A nanobody against a radical SAM protein from Tepidibacillus

Our starting design was a 120-residue nanobody that sat with its CDRs and part of its framework against a largely helical face of the target, a radical SAM protein from Tepidibacillus, or possibly one domain of it. All structures and outcomes here were computed, not measured.

The target sequence: MKQVVKFVYDFRLGINIPQFDKDWEEYSTLEQSYIIDRWEQERAKIPDRIKLVEKEIMEKQELMFEMSFEEYCKVHEEIVDKASVINELNIWFRTQGEVTE

The starting nanobody: QVQLVESGGGLVQAGGSLRLSCAASGSIASIYIVGWYRQAPGKQREVVATSDSGGKPDYADSVKGRFTISRDNDKNTVDLQMNNLKPEDTADYYCRAIREGSGLGGPSYWGQGTQVTVSS

Numbering runs sequentially along each chain, without an antibody scheme, and residues are the nanobody's unless I call them the target's. In CDR1, Y32 hydrogen-bonded to target Q32, while T50 and D58 of CDR2 met target S28, T29 and L30. From the framework, V47 rested against target L30 and Y34, and R45 paired with target D37. In CDR3, R96 formed salt bridges with target D37 and E40, and L104 lay among the target's aromatic F20, W24 and W39.

Each variant carried one replacement and was compared with the parent sequence, meaning the best design up to that point.

Variant 1. Y109F, in CDR3, left predicted binding about the same and was not kept. The tyrosine had only grazed target V99, and the phenylalanine found no lasting partner, which suggests that the hydroxyl contributed little.

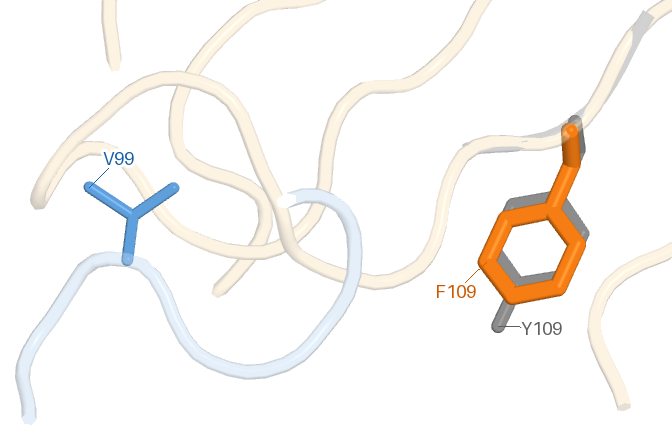
Y109F near target V99, with the old side chain in gray, the new one in orange and the target in blue. Each close-up shows one of several predicted models, with close polar atoms joined by dashes; the text follows the consensus of the predictions, so the two can differ.

Variant 2. With Y59F, in CDR2, the nanobody was about as likely to bind, by the model, and the parent sequence stayed. Either ring merely brushed target L30, so this hydroxyl also appeared dispensable.

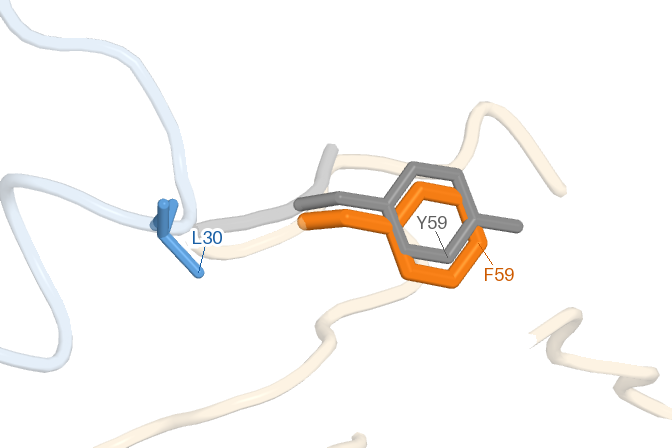
Y59F beside target L30.

Variant 3. The CDR2 replacement T50S was expected to leave affinity much as it was, and was not adopted. Serine retained the hydrogen bonds to target T29 and the backbone of target L30, along with the packing against both. The shared hydroxyl probably mattered more than threonine's methyl group.

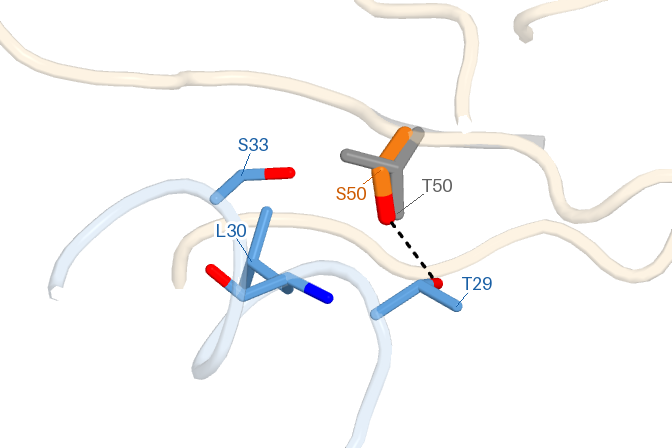
T50S with target T29, L30 and S33.

Variant 4. G103S, in CDR3, made no clear difference to predicted binding, so glycine remained. It had lightly touched target W24 and I36, whereas serine hydrogen-bonded to the backbone of target Q96. Next door, L104 exchanged target F20 for target I35 and I36, and P107 left target V99, so gains and losses may have cancelled.

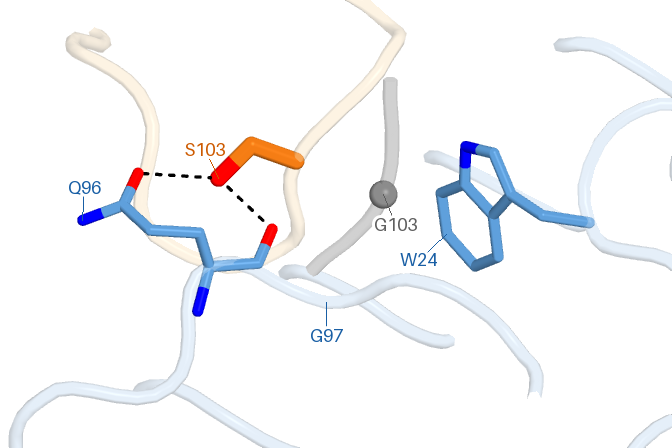
G103S with target W24, Q96 and G97.

Variant 5. R96Y, at the base of CDR3, made the nanobody far less likely to bind, by the model, and was rejected. Arginine had offered a positive charge to target D37 and E40, which tyrosine could not supply. That loss is a plausible cause, but the variant could not be placed reliably on the target, so its contacts were unknown.

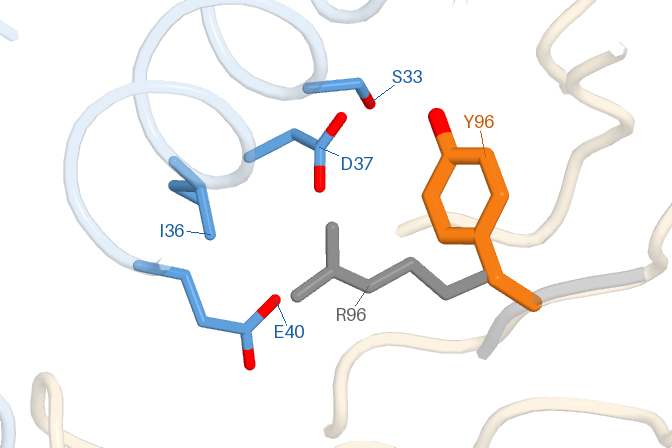
R96Y laid onto the earlier design's pose, with target S33, I36, D37 and E40.

Variant 6. G105Y, in CDR3, was predicted to boost binding, and this variant became the parent sequence. Glycine had only skimmed target residues 95 to 97. Tyrosine packed against target I36, W39, E40, T95 and Q96, hydrogen-bonded to target E40, and made backbone-to-backbone hydrogen bonds with target T95 and G97. The nanobody shifted, bringing S102 to the backbone of target E98 and D61 to target K2, while R96 lost its salt bridges. Engaging the target's helix and loop together apparently outweighed that loss.

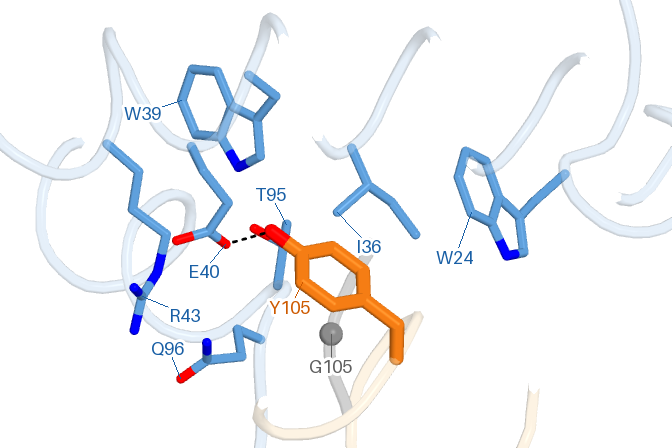
G105Y among target W24, I36, W39, E40, R43, T95 and Q96.

Variant 7. R99V, also in CDR3, was expected to reduce affinity and was dropped. The arginine had leaned on target V99, but the shorter valine held no consistent contact. The bonds from S102 to target E98 and from D61 to target K2 also went, suggesting that a long side chain here helped hold the loop in position.

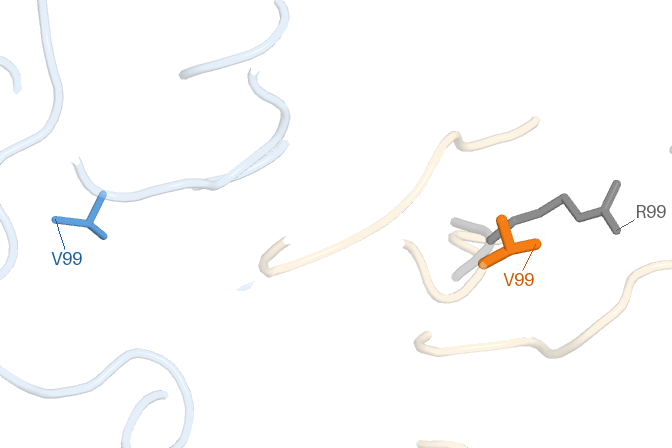
The nanobody's R99V replacement beside target V99.

Variant 8. S108I, in CDR3, was expected to enhance affinity, and it joined G105Y in the parent sequence. Serine had scarcely reached target Q96, while isoleucine settled against target E40, whose side-chain carbons can offer a surface for packing. R96 regained its salt bridge with target D37 and bonded to target S33, and Y37 hydrogen-bonded to target D37, although R45 and D61 lost their salt bridges. The benefit may have come from both the packing and this rearrangement.

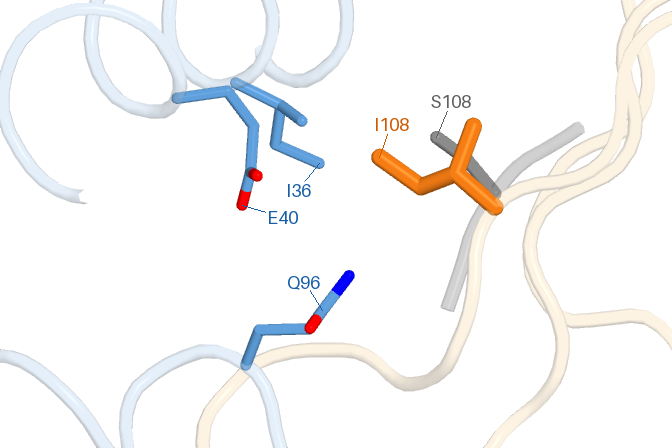
S108I with target I36, E40 and Q96.

Variant 9. The CDR3 replacement L104P was predicted to diminish binding, so leucine stayed. Proline still lay against target W24 and T95, but leucine's backbone hydrogen bonds to both were gone, as was the one from Y105 to target T95. Proline lacks an amide hydrogen and restricts the backbone, which probably suited this stretch poorly.

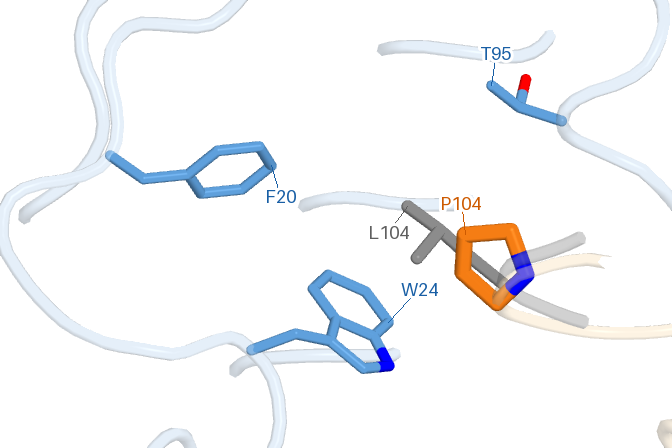
L104P with target F20, W24 and T95.

Variant 10. With G106L, in CDR3, binding became far less likely, by the model, and the variant was set aside. Glycine had sat lightly by target Q96 and G97. Leucine reached target I36, but R99 and S102 lost their hold on target V99 and E98. Glycine's small size or flexibility may have been what let CDR3 follow the target's loop.

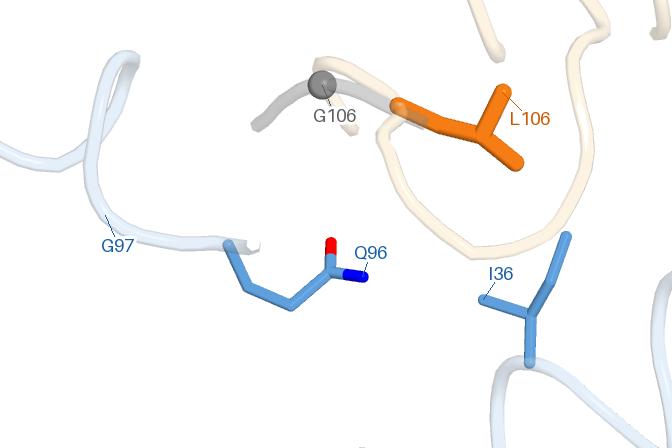
G106L with target I36, Q96 and G97.

Variant 11. Y105T was expected to reduce affinity sharply and was not kept. Threonine touched only target I36 and Q96, giving up tyrosine's hydrogen bonds and its packing with target W39, E40 and T95. The nanobody moved, and R99 came away from target V99. This small, branched residue seemed unable to span the site.

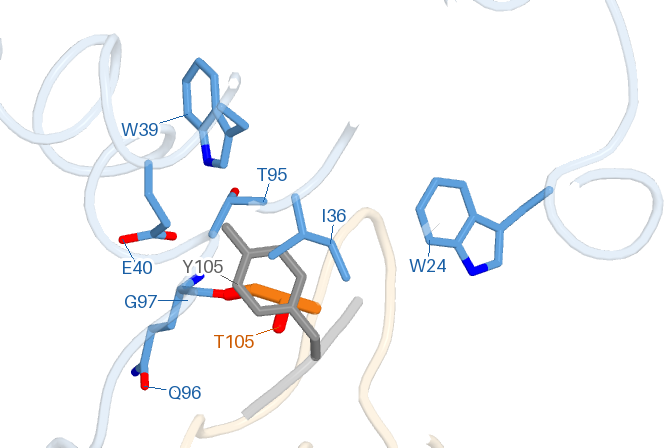
Y105T among target W24, I36, W39, E40, T95, Q96 and G97.

Variant 12. Y105W was predicted to diminish binding greatly, leaving the parent sequence in place. Tryptophan packed broadly, against target W24, I36, W39 and Q96, and hydrogen-bonded to the last of these. Yet it lacked tyrosine's bonds to target E40, T95 and G97. Aromatic bulk alone was apparently insufficient without tyrosine's shape and hydroxyl.

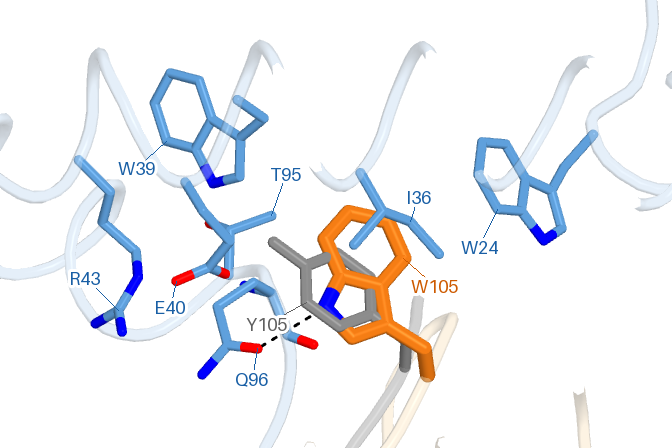
Y105W among target W24, I36, W39, E40, R43, T95 and Q96.

Variant 13. For Y32F, in CDR1, expected affinity was about unchanged, and tyrosine was retained. Phenylalanine lost the hydrogen bonds to target W24 and Q32 but packed against both residues. Here the ring seemed to be enough.

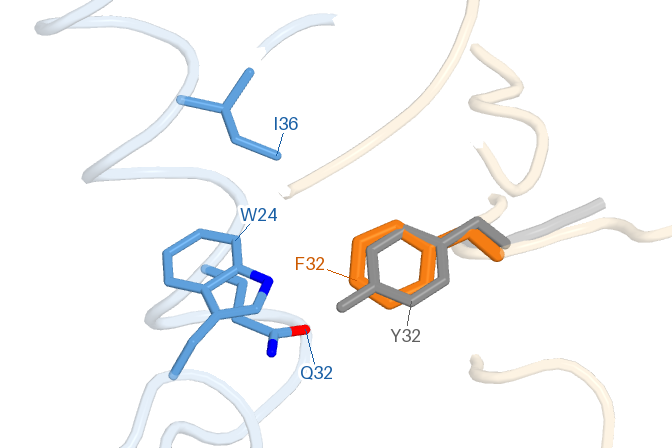
Y32F with target W24, Q32 and I36.

Variant 14. Y105G, a return to the starting residue, left the nanobody much less likely to bind, by the model, and was rejected. Tyrosine's network gave way to glancing contacts with target W24, I36 and Q96, while R99 and S102 released the target's loop. Even with I108 present, that arrangement appeared to depend on Y105.

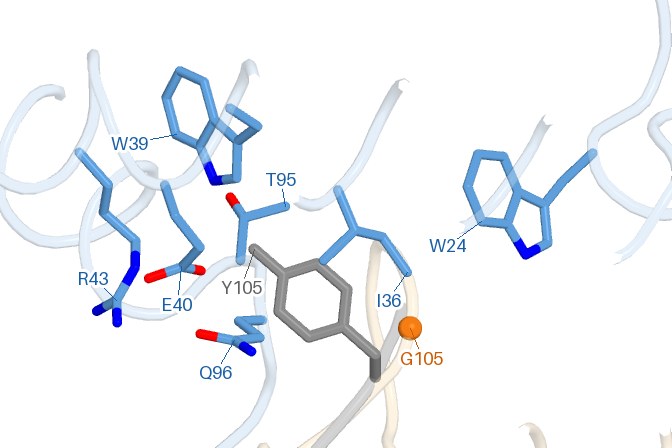
Y105G among target W24, I36, W39, E40, R43, T95 and Q96.

Variant 15. R99K had little effect on predicted binding and was not carried forward. Lysine rested on target V99 as arginine had. Taken with the valine result, this suggested a need for length, perhaps with positive charge, that either residue could meet.

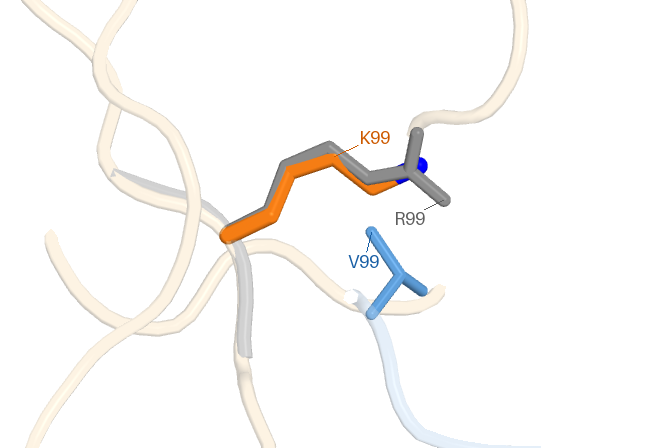
R99K beside target V99.

Variant 16. L104H brought a large fall in expected affinity and was discarded. Histidine kept only the packing against target W24, losing target T95 and leucine's backbone hydrogen bonds. R99 also parted from target V99. Since proline had lost those bonds too, leucine's nonpolar shape may have been what positioned the backbone.

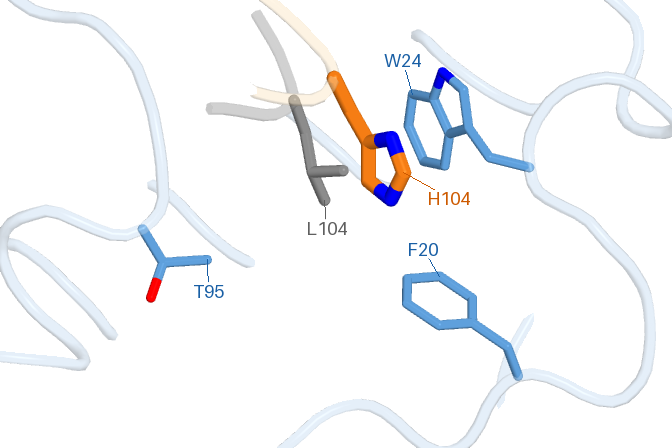
L104H with target F20, W24 and T95.

Variant 17. S102N, in CDR3, left the nanobody about equally likely to bind, by the model, and the parent sequence stood. Asparagine preserved serine's hydrogen bonds to the backbone of target E98, and its added contact with target T100 brought no evident benefit.

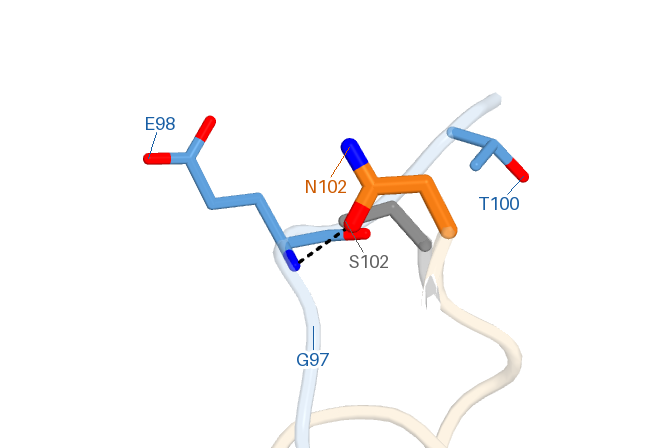
S102N with target G97, E98 and T100.

The best design overall was variant 8, carrying G105Y and S108I. By the model it was far more likely to bind than the starting nanobody, and its interface was predicted with confidence.

Its sequence: QVQLVESGGGLVQAGGSLRLSCAASGSIASIYIVGWYRQAPGKQREVVATSDSGGKPDYADSVKGRFTISRDNDKNTVDLQMNNLKPEDTADYYCRAIREGSGLYGPIYWGQGTQVTVSS

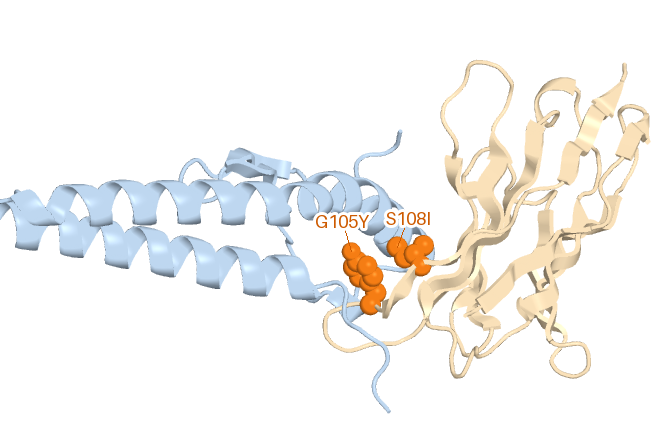
The final complex, with the target in pale blue, the nanobody in pale orange and the side chains from G105Y and S108I as orange spheres.

So what does this target want from a binder? The predictions favored a CDR3 that joined the target's helix around I36, W39 and E40 to its stretch from T95 to V99. That called for tyrosine at 105, flanked by leucine at 104 and glycine at 106, with isoleucine at 108 against target E40. They also favored arginine at 96 facing target D37, arginine or lysine at 99, and serine or asparagine at 102. Outside CDR3, an aromatic ring at 32 and a small hydroxyl-bearing residue at 50 served, alongside contacts from I33, Y37, V47 and D58, which were never varied.

The predictions argued against glycine, threonine or tryptophan at 105, proline or histidine at 104, leucine at 106, valine at 99 and tyrosine at 96. New packing did not compensate when it came at the cost of CDR3's backbone hydrogen bonds to the target's loop.